# Mutating a minibinder against a Dialister micraerophilus RNA nucleotidyltransferase

The target is an RNA nucleotidyltransferase from Dialister micraerophilus, possibly a single domain of it.

Target sequence: MPGIRAVDGNKITDYNHDVKGSEMVEALFTRWKMADFSIKRISWLVRNHMKFHFFANNSNANRIRWVRRLAKSGQFENQKDLNEAFLQLLDVCKADIIGCGKDIKNTEGHVLFYNEIKNIIFKIPVSKKELKINKDIIKALEPFVGEGIKNLFERVQNGTLNNSNLALYKAALRYRRRQRNENT

Starting binder: SLSPEEVDEVVNAAALIIRRELKAKGITDPDVVTLDDLVQILKEALAEYGVPPSKLASMAERIMEKLRAQ

In silico complex, binder last:
Amino acid sequence: MPGIRAVDGNKITDYNHDVKGSEMVEALFTRWKMADFSIKRISWLVRNHMKFHFFANNSNANRIRWVRRLAKSGQFENQKDLNEAFLQLLDVCKADIIGCGKDIKNTEGHVLFYNEIKNIIFKIPVSKKELKINKDIIKALEPFVGEGIKNLFERVQNGTLNNSNLALYKAALRYRRRQRNENT
Amino acid sequence: SLSPEEVDEVVNAAALIIRRELKAKGITDPDVVTLDDLVQILKEALAEYGVPPSKLASMAERIMEKLRAQ
Repeated sequence: MPGIRAVDGNKITDYNHDVKGSEMVEALFTRWKMADFSIKRISWLVRNHMKFHFFANNSNANRIRWVRRLAKSGQFENQKDLNEAFLQLLDVCKADIIGCGKDIKNTEGHVLFYNEIKNIIFKIPVSKKELKINKDIIKALEPFVGEGIKNLFERVQNGTLNNSNLALYKAALRYRRRQRNENT
Repeated sequence: SLSPEEVDEVVNAAALIIRRELKAKGITDPDVVTLDDLVQILKEALAEYGVPPSKLASMAERIMEKLRAQ
């Protein structure tokens, strides 16, 4: 708990009289910055390092579901960002293998597993900007463009709608038809 | 629960990840990371494993020891 601070035998009221006051303030700001941001990131890497190993070693585990959950988590800006996070995980796993004195050739299975994950990442949009939407799809959604794009995005992320111009166009027409019926 | 091998893996991975994070932020003093920070990291990362608090504390001590050995 943050309430446990080392005080040089003095009461907390004497804290500001300590010769090391400026160093203490700087250390507190650095520690505060670490706690506000890095705990979540470091926890994510540690947790997903464990999951990386689990999924790599269990061919029956649903790798697509794992990636889909991460894509929908709100933790990543786009597919490139999620892919970079997985590259960090691969790098950590490689470093762990080499740190155990093993040859870098022993990392080939991890690289092959990552390549499978990469292919899945780029099939599941993380951002609406990754939908294959064109002008015809926008027109097909009018006047419900904002809500329509959100609906299409969620369905593509869930795997119930293909991310292609044709599939999105047909889905846009059906969405608009339903919305018009609800407004009559 | 975690096997002894999984515990070693987590300790080593956490130390590596934290070391890289500190370097990215330009922080050279590992003592900016407290044992409470490490326990919280482990608690969140290992939530699904039901690790008792005393074991999280011992793992945190091992991580801190590794960070200081740099």

All structures and binding outcomes here are computed, not measured.

## Round 1: p.Asn12Asp + p.Glu44Lys + p.Glu48Asp

The combination p.Asn12Asp + p.Glu44Lys + p.Glu48Asp scores about level with the starting design, which remains the template for further mutation. On binder helix 2, Lys44 rests against target Ile39 and Ser43, which Glu44 only grazes. The shorter Asp48 keeps the salt bridge to target Arg47 but stops packing against it. Binder position 12 has no lasting contact either way.

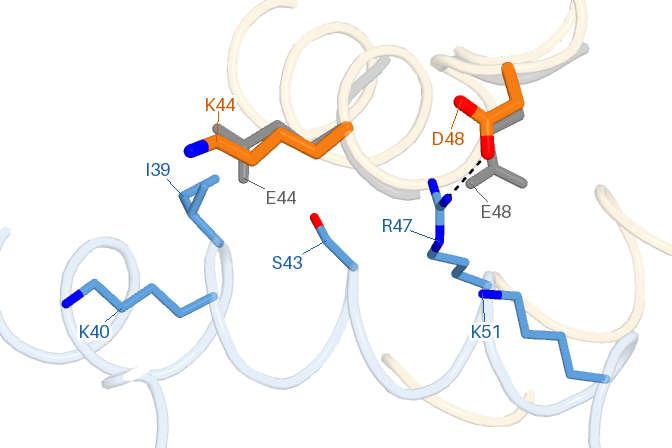
Mutations p.Glu44Lys + p.Glu48Asp, with old side chains gray, new ones orange, and target Ile39, Ser43 and Arg47 blue. The close-ups each come from a single predicted structure, whose polar contacts are dashed; only those that persist from model to model count as bonds in the text.

## Round 2: p.Lys25Gln

With p.Lys25Gln, predicted binding is essentially unchanged, and the template stays. On binder helix 1, Lys25 brushes target Phe37 and Ser38, while glutamine brushes only Ser38. As the pose shifts, target Arg47 trades its salt bridge with binder Glu48 for a backbone hydrogen bond with binder Glu44.

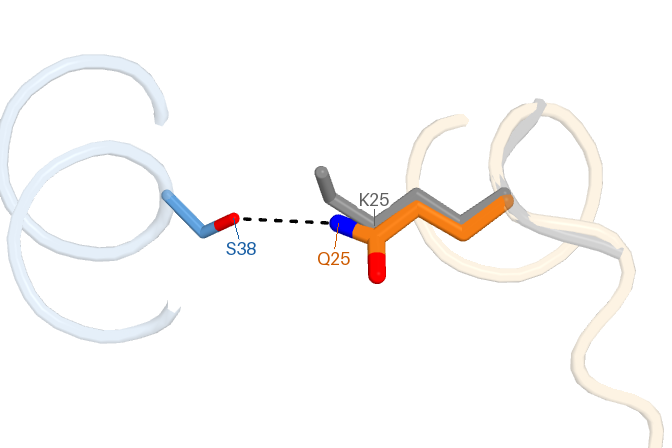
Mutation p.Lys25Gln beside target Ser38, with the old binder overlaid on the new pose.

## Round 3: p.Arg20Leu

The mutation p.Arg20Leu is predicted to improve binding and joins the template. On binder helix 1, Arg20 forms a salt bridge with target Asp91, whereas leucine nestles against target Trp32, Val92 and Ala95. This nonpolar patch probably suits a hydrocarbon side chain better than a charged one. The binder also moves: its Ile17 and Glu21 leave target Ile42 and meet Trp32 and Phe37 respectively, and its Leu16 reaches target Asp96.

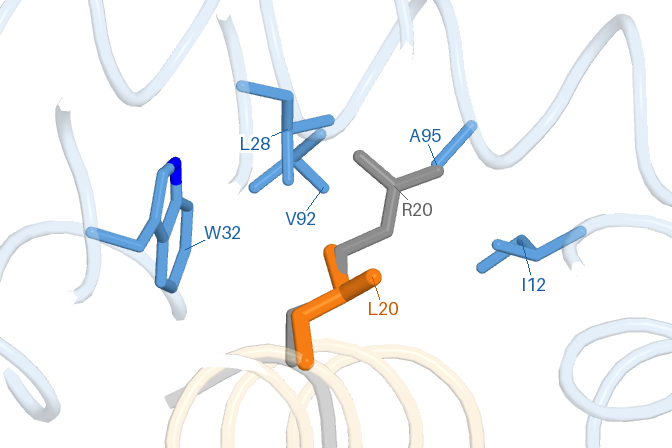
Mutation p.Arg20Leu among target Trp32, Val92 and Ala95, with the old binder overlaid on the new pose.

## Round 4: p.Ala24Trp + p.Asp37Val + p.Ile41Tyr

Together, p.Ala24Trp + p.Asp37Val + p.Ile41Tyr bring a large predicted loss and are dropped. In the template, binder Ala24 sits against target Phe29 and Trp32, Asp37 skims target Ile39, and Ile41 lies against target Ile39 and Ile42. The variant cannot be placed reliably. Bulky rings may crowd these contacts, but no single mutation can be blamed.

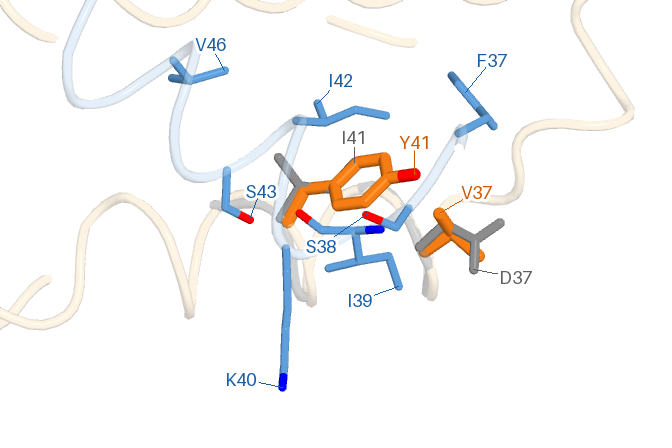
Mutations p.Asp37Val + p.Ile41Tyr, overlaid on the template's pose near target Ile39, Ile42 and Ser43.

## Round 5: p.Pro4Asp + p.Arg19Ile + p.Ala47Glu

The set p.Pro4Asp + p.Arg19Ile + p.Ala47Glu scores above the template, and all three carry forward. On binder helix 2, Glu47 forms a salt bridge with target Arg47, where alanine has no stable contact. Binder Ile19 gives up arginine's faint touch on target Asp8 and Gly9, and position 4 stays off the interface. The new charge pair is a plausible cause, though it is never tested alone.

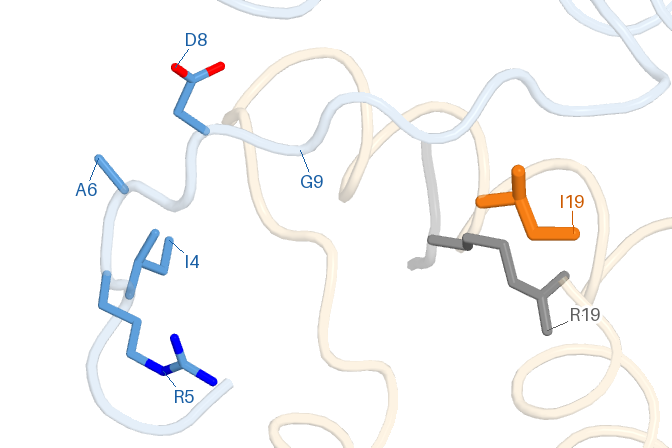
Mutation p.Arg19Ile, shown with target Arg5, Asp8 and Gly9.

## Round 6: p.Ile41Gln

On its own, p.Ile41Gln is predicted to weaken binding sharply, so isoleucine stays. Binder Ile41 presses against target Ile39 and Ile42 and makes a backbone hydrogen bond to target Ser43. Glutamine yields no dependable pose, possibly because a polar amide is a poor partner for two isoleucines.

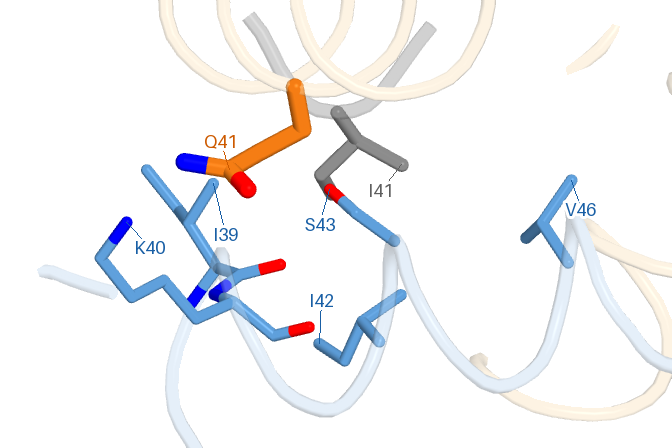
Mutation p.Ile41Gln, overlaid on the template's pose beside target Ile39, Ile42 and Ser43.

## Round 7: p.Glu9Met + p.Ala24Lys + p.Val33Trp

Combining p.Glu9Met + p.Ala24Lys + p.Val33Trp gives a design that scores far below the template and is discarded. Binder Met9 meets target His53, where Glu9 only grazes target Met50. Binder Lys24 exchanges alanine's contacts with target Phe29 and Trp32 for packing against Lys33 and a hydrogen bond to the Ala35 backbone. In the binder's loop, Trp33 reaches target Ile39 and Ile42, which valine does not.

The pose shifts, pulling binder Leu16 off target Ala95 and Asp96. The new contacts may be worth less than those they displace, though the three effects cannot be separated.

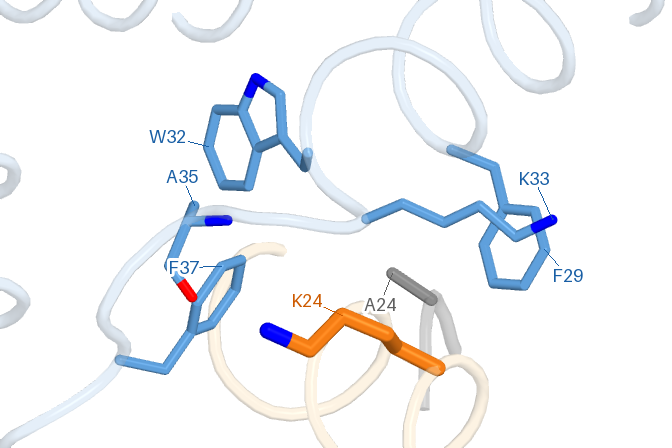
Mutation p.Ala24Lys with target Phe29, Trp32, Lys33 and Ala35.

## Round 8: p.Leu16Tyr + p.Glu21Ile + p.Ala45Tyr

The trio p.Leu16Tyr + p.Glu21Ile + p.Ala45Tyr is predicted to impair binding severely and is not kept. All three original residues touch the target: Leu16 at its Ala95 and Asp96, Glu21 at its Trp32 and Phe37, and Ala45 at its Ser43, Val46 and Arg47. No trustworthy pose emerges, perhaps because one or both tyrosines lack room.

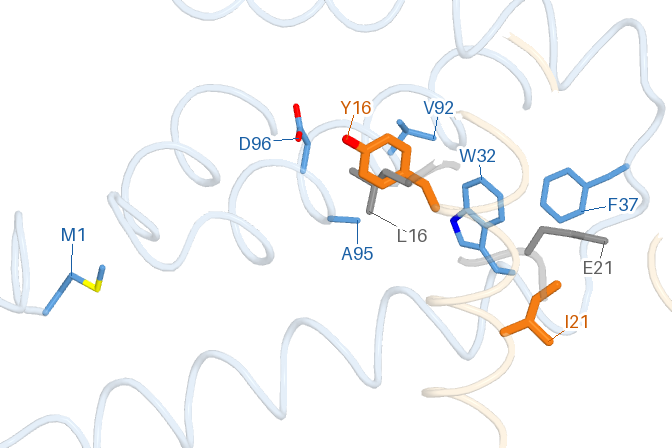
Mutations p.Leu16Tyr + p.Glu21Ile with target Trp32, Phe37, Ala95 and Asp96.

## Round 9: p.Ala14Tyr

Introducing p.Ala14Tyr causes a large predicted loss, leaving the template as it is. Ala14, on binder helix 1, only just reaches target Val46, and the variant's placement is uncertain. The space there may fit a methyl group but not an aromatic ring.

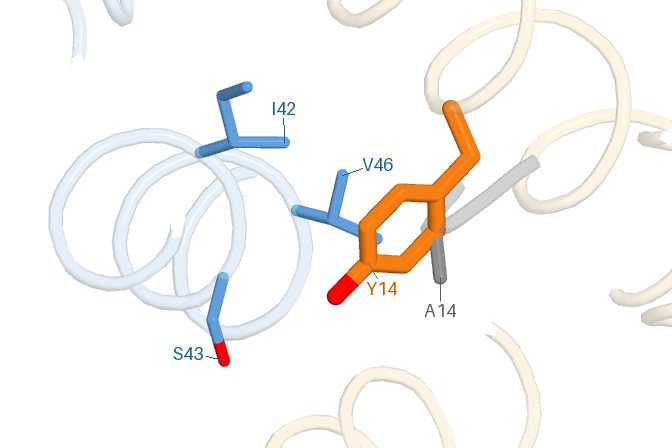
Mutation p.Ala14Tyr with target Ile42, Ser43 and Val46.

## Round 10: p.Glu48Lys

The charge reversal p.Glu48Lys scores far below the template and is set aside. Binder Glu48 lightly touches target Lys51, while lysine finds no steady partner and the pose moves. Repulsion from target Arg47 and Lys51 is a reasonable guess, consistent with the tolerance of acidic Asp48 in round 1.

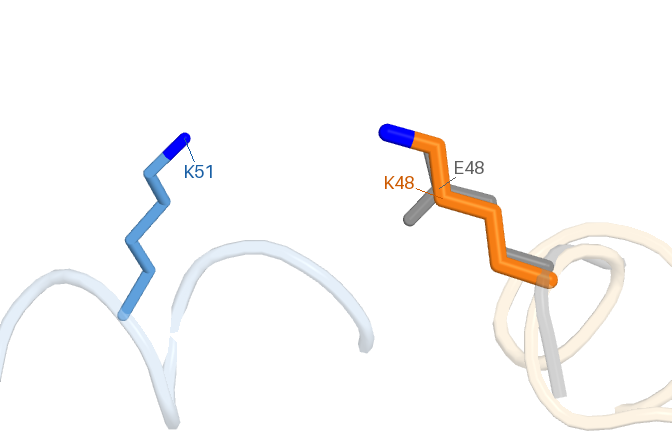
Mutation p.Glu48Lys with target Lys51.

## Round 11: p.Glu44Asp

Shortening a side chain with p.Glu44Asp makes little difference to predicted binding, so glutamate remains. Both versions make a backbone hydrogen bond with target Arg47, a contact that apparently does not need the extra length.

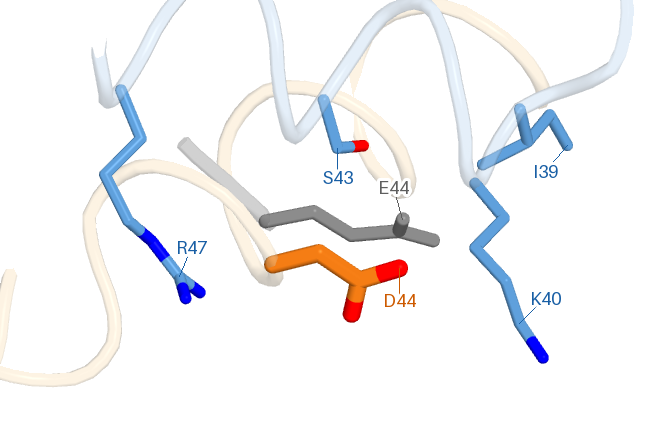
Mutation p.Glu44Asp with target Ile39, Lys40, Ser43 and Arg47.

## Round 12: p.Leu20Arg

The reversion p.Leu20Arg is predicted to weaken binding, and leucine is retained. Binder Arg20 lies against target Asp91 instead of Trp32 and Val92. In the shifted pose, binder Ile17 and Ala24 lose target Trp32, and binder Lys23 loses target Phe29. As in round 3, leucine seems to seat helix 1 on the aromatic patch.

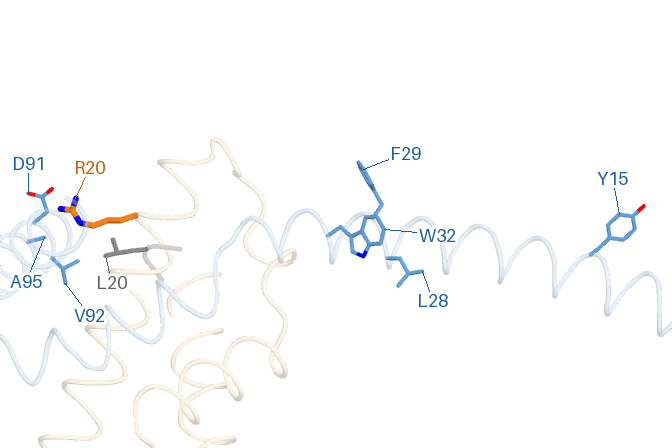
Mutation p.Leu20Arg with target Phe29, Trp32, Asp91 and Val92.

## Round 13: p.Leu16Ser + p.Leu20Met + p.Glu44Leu

With p.Leu16Ser + p.Leu20Met + p.Glu44Leu comes a predicted loss, and the template stands. Binder Ser16 merely skims target Asp96, where leucine packs against both it and Ala95. Binder Met20 keeps target Trp32 and Val92 and adds Asp91, while Leu44 adds target Ser43. The pose shifts, parting binder Lys23 from target Phe29. Reduced packing at position 16 may matter, but it is not isolated.

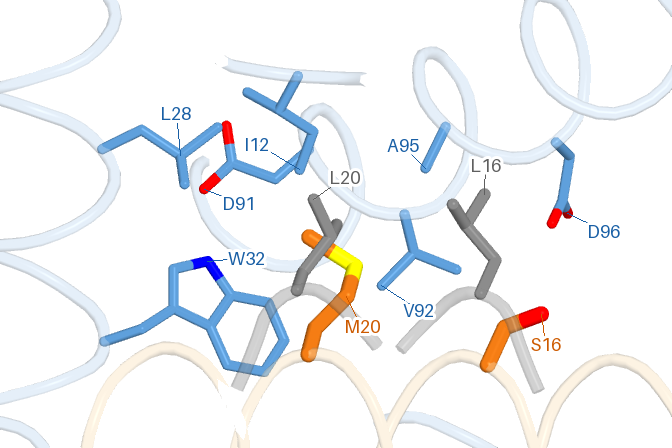
Mutations p.Leu16Ser + p.Leu20Met with target Trp32, Asp91, Val92, Ala95 and Asp96.

## Round 14: p.Ala14Arg

The mutation p.Ala14Arg is predicted to impair binding greatly and is dropped. Alanine's light contact with target Val46 gives way to a complex that cannot be modelled with confidence. Arginine and tyrosine differ chemically yet fare alike here, suggesting that size is the problem.

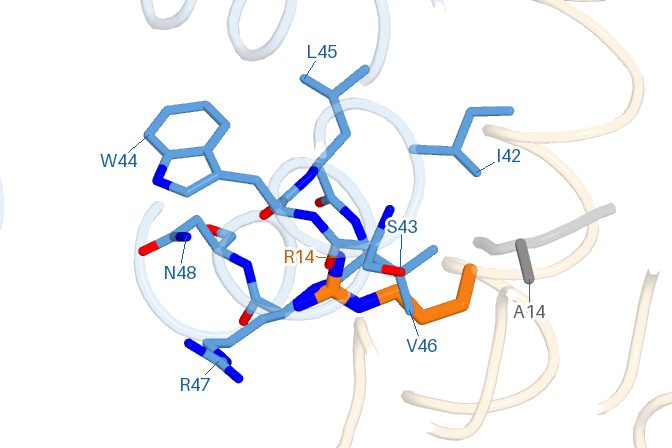
Mutation p.Ala14Arg, overlaid on the template's pose near target Ile42, Ser43 and Val46.

## Round 15: p.Val33Ala

Trimming a binder loop residue with p.Val33Ala produces a steep predicted loss, so valine stays. The pose moves, but neither side chain touches the target consistently, and the contacts do not explain the result. Valine might support the binder's own fold.

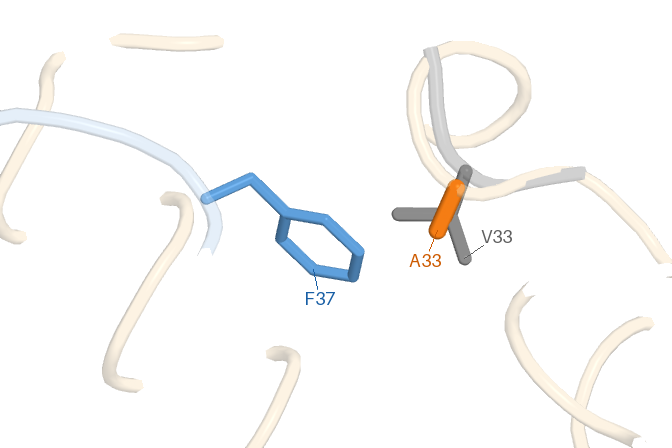
Mutation p.Val33Ala with target Phe37, the old binder overlaid on the new pose.

## Round 16: p.Glu21Val

The mutation p.Glu21Val is predicted to strengthen binding and is adopted. On binder helix 1, valine meets target Trp32 and Phe37 just as glutamate does, but probably avoids the cost of holding a charge against aromatic rings. The pose adjusts: target Ala95 passes from binder Leu16 to Leu20, and binder Ile17 leaves target Trp32. The similar Ile21 of round 8 comes with two tyrosines, which could mask any benefit.

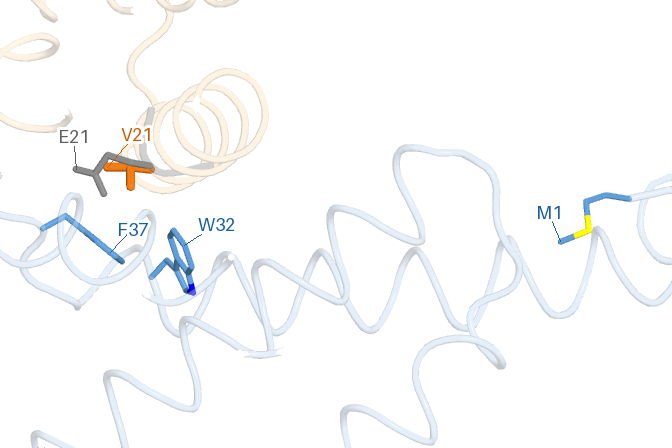
Mutation p.Glu21Val with target Trp32 and Phe37.

## The resulting design

The best design carries p.Pro4Asp + p.Arg19Ile + p.Arg20Leu + p.Glu21Val + p.Ala47Glu. It scores far above the start, with a confidently predicted interface.

Final binder: SLSDEEVDEVVNAAALIIILVLKAKGITDPDVVTLDDLVQILKEALEEYGVPPSKLASMAERIMEKLRAQ

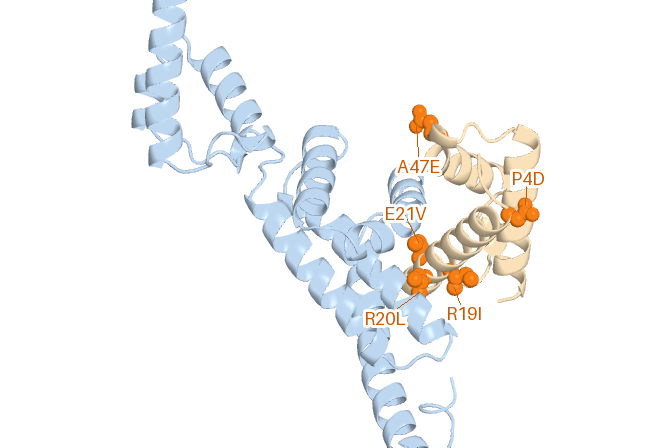
The final complex, with the target pale blue, the binder pale orange and mutated side chains as orange spheres.

## What this target wants from a binder

The predictions favor a nonpolar face on helix 1. The clearest evidence is for binder Leu20 and Val21, which together cover target Phe29, Trp32, Phe37, Val92 and Ala95 and each outscore a charged residue. Binder Val10, Ala13, Leu16, Ile17 and Ala24 extend this face, though none is tested alone.

On helix 2, they favor hydrophobic Ile41 against target Ile39 and Ile42, with small Ala45 alongside. Near target Arg47 and Lys51, an acidic side chain appears to suit binder position 48, and possibly 47.

They disfavor bulk at binder position 14, glutamine at 41, lysine at 48 and alanine in place of Val33. Large residues at binder positions 24 and 45 also merit caution, although those predicted losses come only from combined mutations.